# A helical minibinder on a Bacillaceae phosphotransferase-domain protein

The surface covered by this binder is built from helices, with exposed leucine, methionine and tryptophan side chains set among arginines, serines and acidic residues. It belongs to the sporulation initiation phosphotransferase B C-terminal domain-containing protein from Bacillaceae.

Target sequence: MVDRELLDCLRHSRHDWMNTIQILKGNIALGHIDRVDQIMDDAIRKSEHESRLSSLNVPSTAMFLLTFNWHSHWFYLDIEVSAKNVDCQSYEHCWYEILSSFTQELDKSVKPGKENQLLVTIHAYEEPYLEIDFQGELEQTERIENWLALFSNSGKCYLEDIVWNEKELLFVALNNK

The binder has 63 residues and meets the target with two helices.

Starting design: SLIDYIRRNLSRTEDYFLSAYDDRSDYFIRIAIALASGDDEEFDRLFDEYEDFEDEVEEYFSS

In silico complex, binder last:
């Protein structure tokens, strides 16, 4: 059920944190202080951006992004959020549709087994918008072309600043008023 | 209405999930700081609090 799926996701998060604690213990024992500092900084930065995401009043979008990597995908998803405590409720439907459909097509389009990474940035100020930055290897480029064309004509949401080739795909998603 | 009731209950579960996710991250950041500082007493204290927190989370999703 939905509640069990959410609990399973929280258990995955717990296991990831326990692994991080073990890696910290090991590097402390070896005297690798620069590595300890790096792991701590990365964890703090990741936690801050995830907390900002939870503060935007977009619960379905937040849960989708926070739980994404615990499902099978051919790329890793990372999140950045530029501000906190901005109410983005009116953007959630658009953002969820773009993120869910784009990541589904991206899974079908990347070259499996390669280092594929997707950065989703939420710019939560004045007029909130999404920034998408994919870096990796695209194999099924016709799928990407078709998806971009479909959403270029979408009524509520539209794409701008589209730049891409077989190694990278960048765009922003904006809401019509 | 029944639809409004269902939507409110889904929203509460989502809100609880996001709050629990955030609180867990805070616990682990504080635990990691205690570990890196060599503060064994603070590490043990925080880990005990964290375990109580996890029991609460498990209870919420079991009810």
């Amino acid at each position: 059920m939905v509640d069990r799926e959410l609990l399973d996701c929280l258990r995955h998060s717990r296991h990831d944190w326990m692994n991080t604690i073990q890696i910290l213990k090991g590097n402390i024992a070896l005297g690798h202080i620069d590595r300890v500092d790096q792991i701590m900084d990365d964890a703090i930065r990741k936690s801050e951006h995830e907390s900002r995401l939870s503060s935007l009043n977009v619960p379905s979008t937040a849960m989708f992004l926070l739980t994404f990597n615990w499902h099978s995908h051919w790329f890793y998803l990372d999140i950045e959020v530029s501000a906190k405590n901005v109410d983005c409720q009116s953007y959630e439907h658009c953002w969820y549709e773009i993120l869910s459909s784009f990541t589904q097509e991206l899974d079908k389009s990347v070259k499996p087994g390669k280092e594929n990474q997707l950065l989703v940035t939420i710019h939560a100020y004045e007029e909130p918008y999404l920034e998408i930055d994919f870096q990796g290897e695209l194999e099924q480029t016709e799928r990407i072309e078709n998806w971009l064309a479909l959403f270029s004509n979408s009524g509520k949401c539209y794409l701008e600043d589209i730049v891409w080739n077989e190694k990278e795909l960048l765009f922003v998603a904006l809401n019509n008023k | 209405s029944l639809i409004d009731y269902i939507r409110r209950n889904l929203s509460r579960t989502e809100d609880y999930f996001l709050s629990a996710y955030d609180d867990r991250s805070d616990y682990f950041i504080r635990i990691a700081i205690a570990l890196a500082s060599g503060d064994d007493e603070e590490f043990d204290r925080l880990f005990d609090e964290y375990e109580d927190f996890e029991d609460e989370v498990e209870e919420y999703f079991s009810s």

Structures and outcomes alike are computed rather than measured, so every effect on binding, however plausible, remains a prediction. Each variant is made from, and compared with, the working design, meaning the best design so far.

## The first helix and its flanks

The first variant combines Glu14Asn and Leu35Met, at opposite ends of the first helix's binding face. Binder Glu14 lies against target Pro59 and Met63 and hydrogen-bonds to Ser60, while binder Leu35 rests on target Lys25 and Ile28.

The predicted effect is neutral, and neither change is kept. Asn14 retains only target Met63, whereas Met35 extends its reach to target Ile21 and Leu24. A loss at one end may offset a gain at the other.

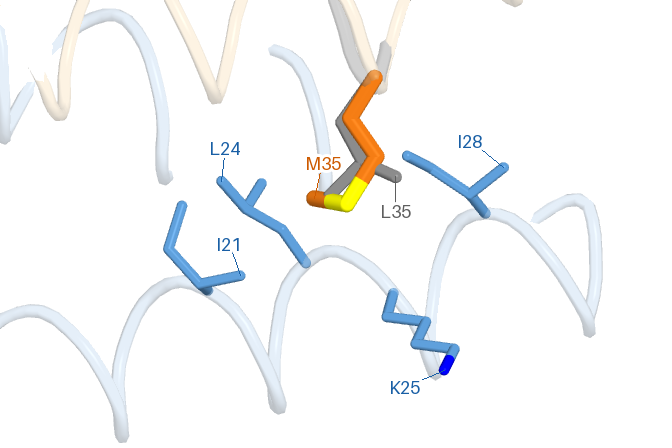
Leu35Met beside target Ile21, Leu24, Lys25 and Ile28, with the old side chain gray, the new one orange and target residues blue. In every panel, a dashed line is a polar contact in that particular model; some don't hold up in repeat predictions, and the text doesn't count them.

Ile29His comes together with Tyr50Val. Binder Ile29 sits among target Trp17, Ala43, Ile44 and Ser47, and Tyr50, on the binder's second helix, leans on target Arg14.

The modelled interface deteriorates, and the pair is dropped. His29 keeps the same neighbours and adds hydrogen bonds to target Ser47 and the backbone of Ala43 and Ile44, but Val50 makes no lasting contact. The cost could come from placing a polar ring in a largely nonpolar site, from removing the tyrosine, or from both.

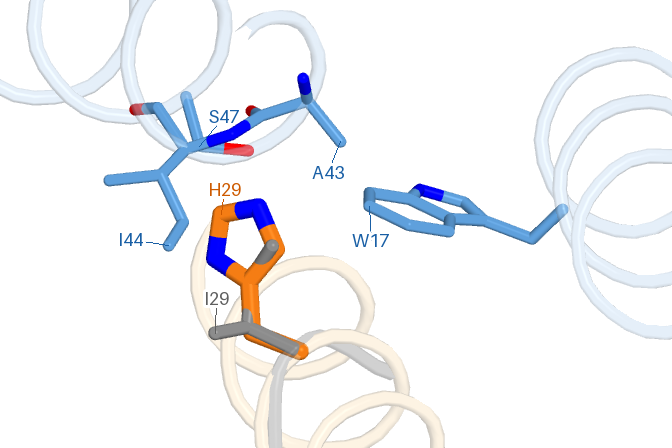
Ile29His among target Trp17, Ala43, Ile44 and Ser47.

Ile31Val and Phe43Met alter binder residues that only graze target Ile21 and Lys25, respectively.

The modelled interface holds level, and the working design stays. Val31 settles against target Ile21, Met43 has no steady partner, and binder Phe47 loses target Met18. Small gains elsewhere suggest that the packing is rearranged without net benefit.

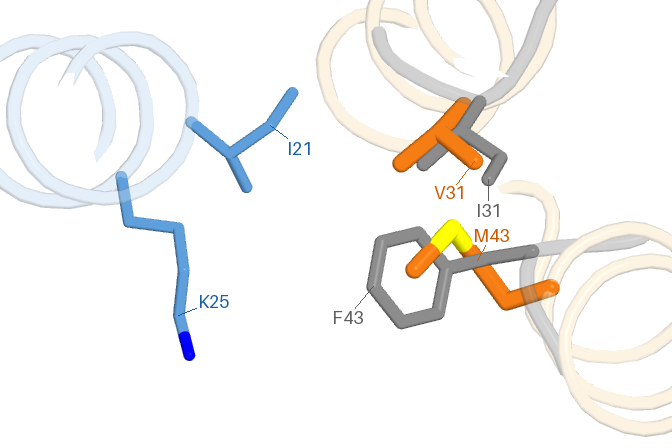
Ile31Val and Phe43Met with target Ile21 and Lys25.

## The middle of the binding face

Tyr21Lys replaces a binder ring that touches target Leu10, Glu50, Leu66 and Trp70 and forms a hydrogen bond with Glu50.

The predicted effect is strongly negative, so tyrosine stays. Lys21 forms a salt bridge with target Glu50 and still meets Leu66, but gives up Leu10 and Trp70. Binder Ile29 also loses target Trp17. A charge pair apparently cannot replace the broad nonpolar surface of a ring here.

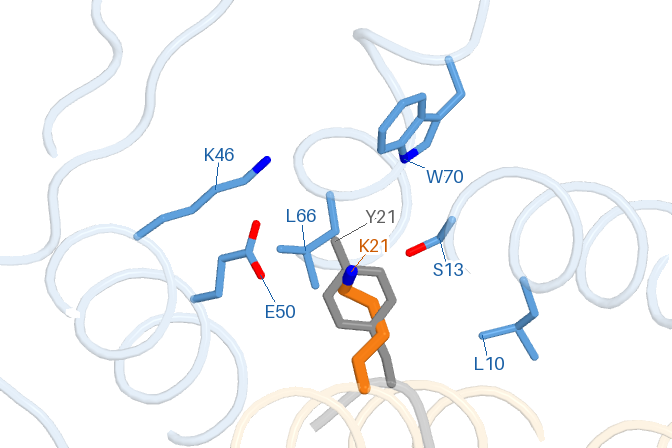
Tyr21Lys with target Leu10, Glu50, Leu66 and Trp70.

Two turns along the helix, Phe28Met replaces a binder ring lying against target Trp17, Met18 and Ile21.

The modelled interface improves, and Met28 enters the working design. It contacts only target Trp17, while binder Glu14 and Tyr50 lose their packing against target Pro59 and Arg14, respectively. These losses do not explain the gain, although a flexible thioether may fit beside the indole more easily than a rigid phenyl ring does.

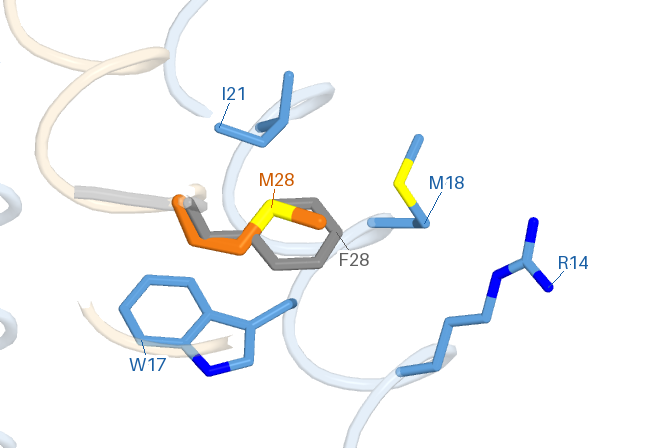
Phe28Met beside target Arg14, Trp17, Met18 and Ile21.

## From target Met63 to the Ser13 region

The next variant carries Glu14Lys and Phe43His. In the working design, binder Glu14 rests on target Met63, and binder Phe43 brushes target Lys25.

The predicted effect is negligible, and neither is adopted. Lys14 touches target Pro59 and Met63 and hydrogen-bonds to Ser60, while His43 remains marginal. Tolerance of a charge reversal suggests that the sign of the charge at position 14 matters little.

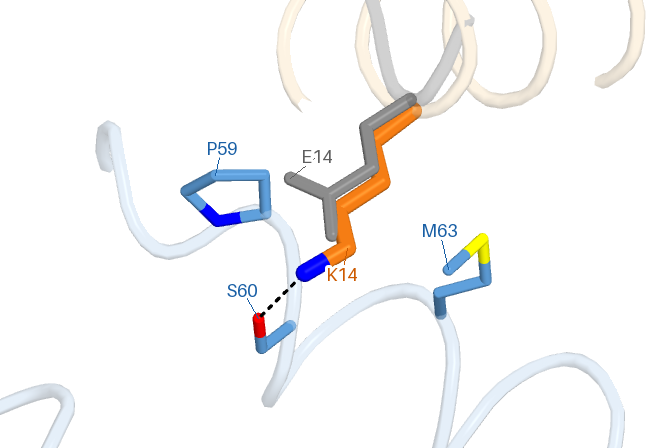
Glu14Lys with target Pro59, Ser60 and Met63.

Arg24Lys is paired with Val57Ile. Binder Arg24 runs along target Leu10, Arg14 and Trp17, donating a hydrogen bond to the Leu10 backbone. Binder Val57 only just reaches that same leucine.

The modelled interface neither improves nor deteriorates, leaving the working design as it is. Lys24 trades the arginine's contacts for packing and a hydrogen bond at target Ser13, perhaps an even exchange. Ile57 merely skims target Leu7 and Leu10.

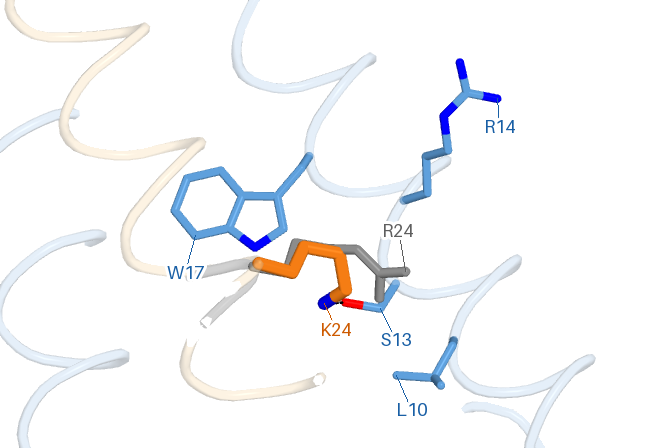
Arg24Lys near target Leu10, Ser13, Arg14 and Trp17.

Arg24Gln and Ser25Ala change that same arginine and its neighbour, a binder serine in light contact with target Trp17, Ser47 and Glu50.

Here the predicted effect is positive, and both changes are carried forward. Gln24 hydrogen-bonds to target Ser13 as well as the Leu10 backbone, and lies against Ser13, Arg14 and Trp17. Ala25 meets target Trp17, and binder Ala20 gains target Leu10. Removing a positive charge beside target Arg14 may help, as may offering a methyl group to the indole, but neither change is tested alone.

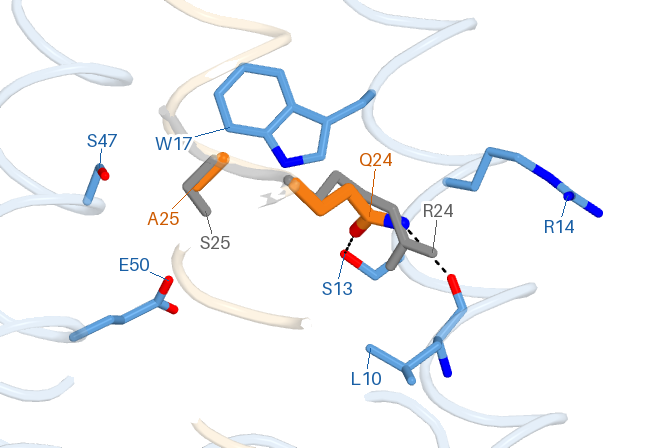
Arg24Gln and Ser25Ala with target Leu10, Ser13, Arg14, Trp17, Ser47 and Glu50.

## The surface around target Leu6, Met63 and Leu66

Leu18Tyr and Ile33Met alter two aliphatic contacts. Binder Leu18 lies on target Pro59, Ala62 and Met63, and binder Ile33 on target Met40.

With a neutral predicted effect, the pair is set aside. Tyr18 touches target Ser54, Ala62 and Leu66 and hydrogen-bonds to the Pro59 backbone, while Met33 stays on target Met40. Binder Glu14 loses its contacts, which may cancel what the ring adds.

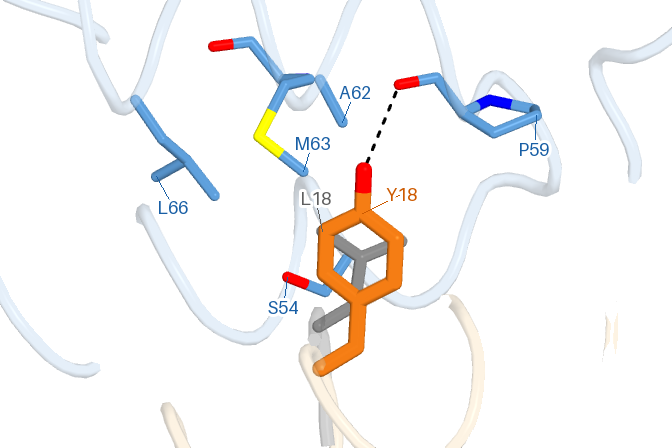
Leu18Tyr among target Ser54, Pro59, Ala62, Met63 and Leu66.

Thr13Ser removes a methyl group from a binder residue at the fringe of target Asp3 and Leu6.

The modelled interface fares about the same, and threonine remains. Ser13 gains a hydrogen bond to target Asp3, while binder Glu14 lets go of target Pro59 and Ser60. A bond at the rim probably earns little because water competes for it.

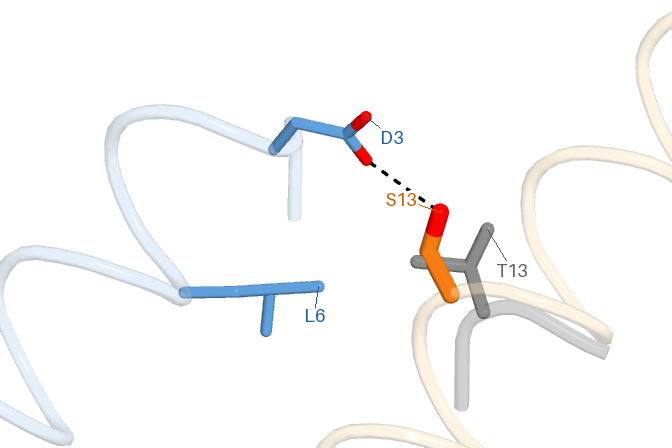
Thr13Ser beside target Asp3 and Leu6.

Tyr21Trp enlarges the binder ring that now contacts target Leu10, Glu50 and Leu66, with a hydrogen bond to Glu50.

The predicted effect is neutral, so the working design keeps tyrosine. Trp21 preserves all these interactions and adds target Cys9 and Ser13. Taken with the lysine variant, this suggests that the site suits an aromatic hydrogen-bond donor, with no further reward for size.

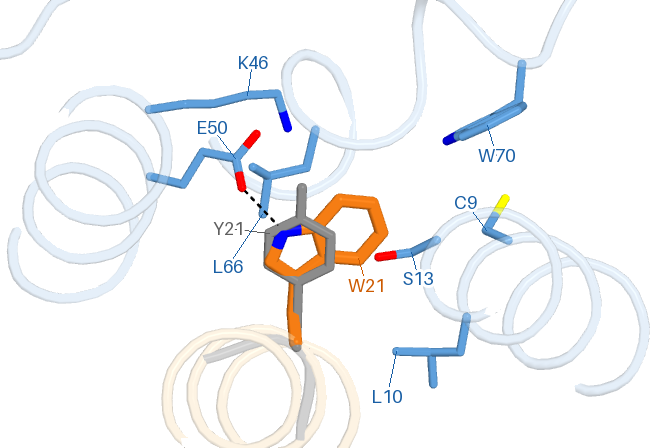
Tyr21Trp with target Cys9, Leu10, Ser13, Glu50 and Leu66.

Leu18Phe, on its own, puts a ring where the binder's leucine meets target Pro59, Ala62 and Met63.

The modelled interface is no better or worse, and the change is not kept. Phe18 reaches target Ser54 and Leu66 but leaves Met63. Binder Glu14 loses target Ser60 and Met63, and binder Phe17 loses target Thr67, so the ring seems to gain contact at its neighbours' expense.

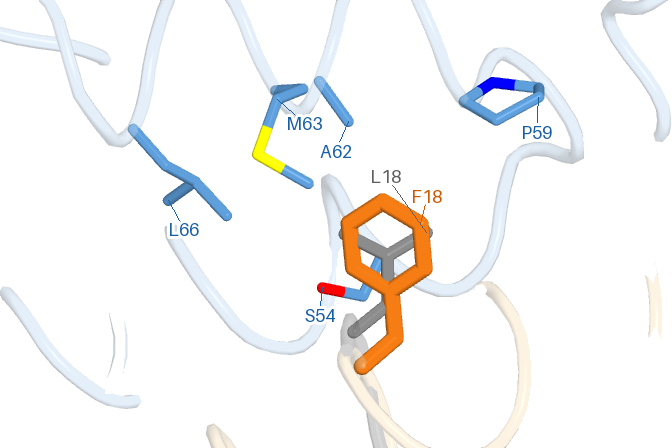
Leu18Phe among target Ser54, Pro59, Ala62, Met63 and Leu66.

Another variant joins Leu18Phe, at that same site, to Leu35Ala, which shortens the binder side chain resting on target Lys25 and Ile28.

Again the predicted effect is neutral, and both leucines stay. Phe18 keeps target Met63 this time, with the same losses at neighbouring binder residues, and Ala35 scarcely reaches target Ile28. Since Leu18Phe alone is also neutral, Leu35 appears to contribute little.

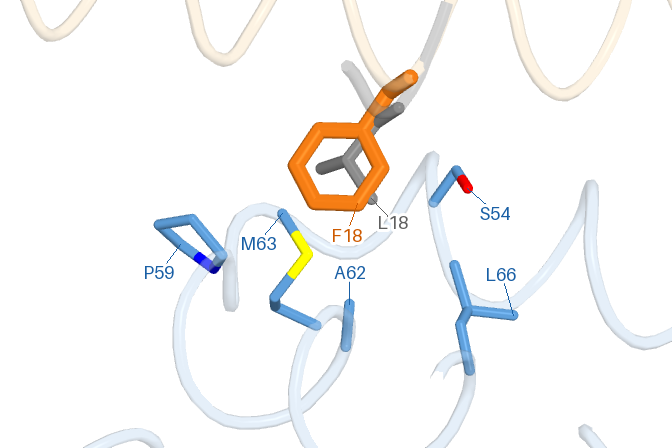
Leu18Phe in the paired variant, with target Ser54, Pro59, Ala62, Met63 and Leu66.

Glu14Phe and Glu54Asp change two binder glutamates. The first touches target Pro59 and Met63 and hydrogen-bonds to Ser60, and the second forms a salt bridge with target Arg14.

The modelled interface holds steady, and the working design is retained. Phe14 spreads over target Leu6, Pro59, Ser60 and Met63, while Asp54 preserves the salt bridge. The added nonpolar contact may simply balance the lost hydrogen bond.

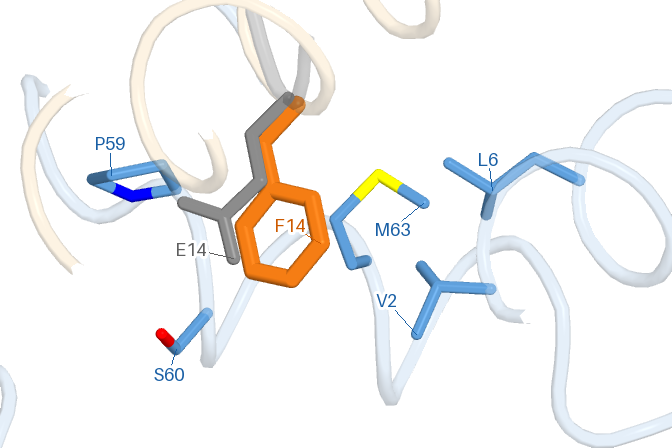
Glu14Phe with target Val2, Leu6, Pro59, Ser60 and Met63.

## Target Leu10 and the edge at Ser51

Phe17Leu is combined with Asp22Asn. Binder Phe17 nestles among target Leu6, Cys9, Leu10, Met63 and Thr67, while binder Asp22 touches and hydrogen-bonds to target Ser51.

The predicted effect is negative, and both changes are discarded. Leu17 no longer reaches target Cys9 or Thr67, and Asn22 moves its hydrogen bond to target Ser54. Poorer filling of the site around position 17 is a plausible cause, though the two changes are not separated.

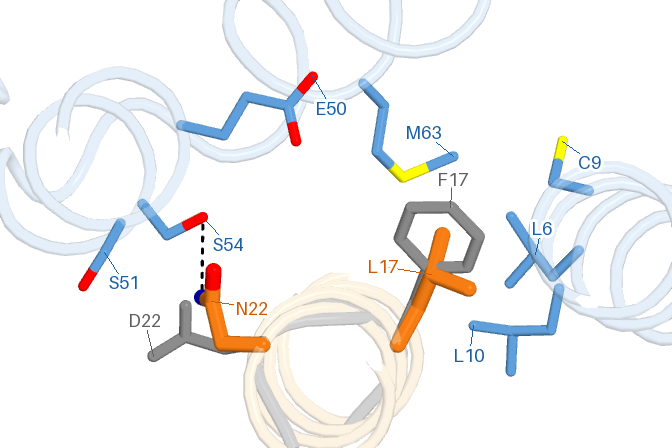
Phe17Leu and Asp22Asn with target Leu6, Cys9, Leu10, Ser51, Ser54 and Met63.

Asp22Val swaps the binder carboxylate that hydrogen-bonds to target Ser51 for a branched nonpolar group.

The modelled interface comes out about even, and aspartate stays. Val22 still touches target Ser51 without the hydrogen bond. Both bond and charge therefore seem dispensable, which points toward Phe17Leu in the preceding loss without proving it.

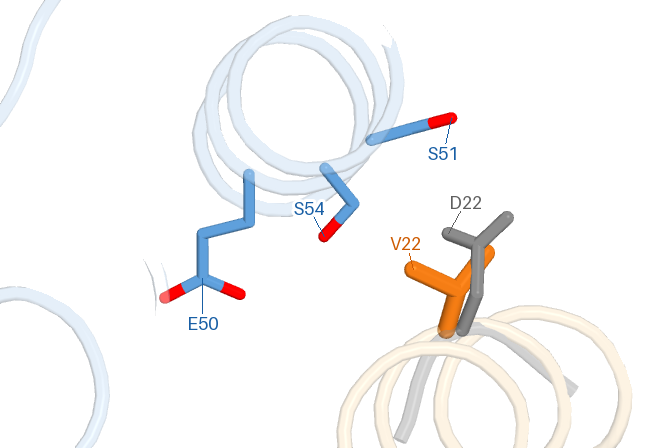
Asp22Val beside target Glu50, Ser51 and Ser54.

## The interface as a whole

The best design overall carries Arg24Gln, Ser25Ala and Phe28Met. Its modelled interface improves on the starting one and is predicted with confidence.

Final design: SLIDYIRRNLSRTEDYFLSAYDDQADYMIRIAIALASGDDEEFDRLFDEYEDFEDEVEEYFSS

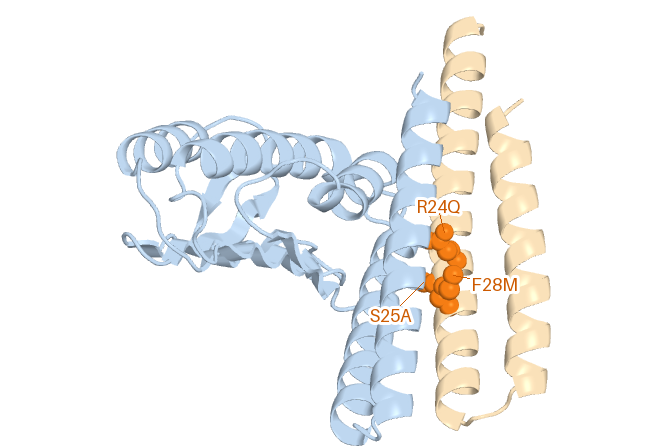
The final complex, with the target pale blue, the binder pale orange and the side chains that differ from the start as orange spheres.

The predictions favor a first helix that lays aromatic side chains around target Leu10. Binder position 21 does best with a ring that can hydrogen-bond to target Glu50, either tyrosine or tryptophan, and position 17 probably needs the bulk of phenylalanine. Around target Trp17, they favor methionine over phenylalanine at binder position 28, with glutamine at 24 and alanine at 25 as a pair. On the second helix, binder Glu54 and Glu58 pair with target Arg14 and Arg11, and binder Phe61 covers target Leu6, Leu7 and Leu10, though no change tests the removal of these interactions.

Binder positions 14, 18, 22 and 35 accept varied side chains with little predicted effect. The predictions argue most strongly against lysine at 21, and also against Ile29His with Tyr50Val and Phe17Leu with Asp22Asn. Each of these variants gains a polar interaction while giving up an aromatic contact, so the safer predicted course is to preserve the packing at those sites before adding hydrogen bonds or salt bridges.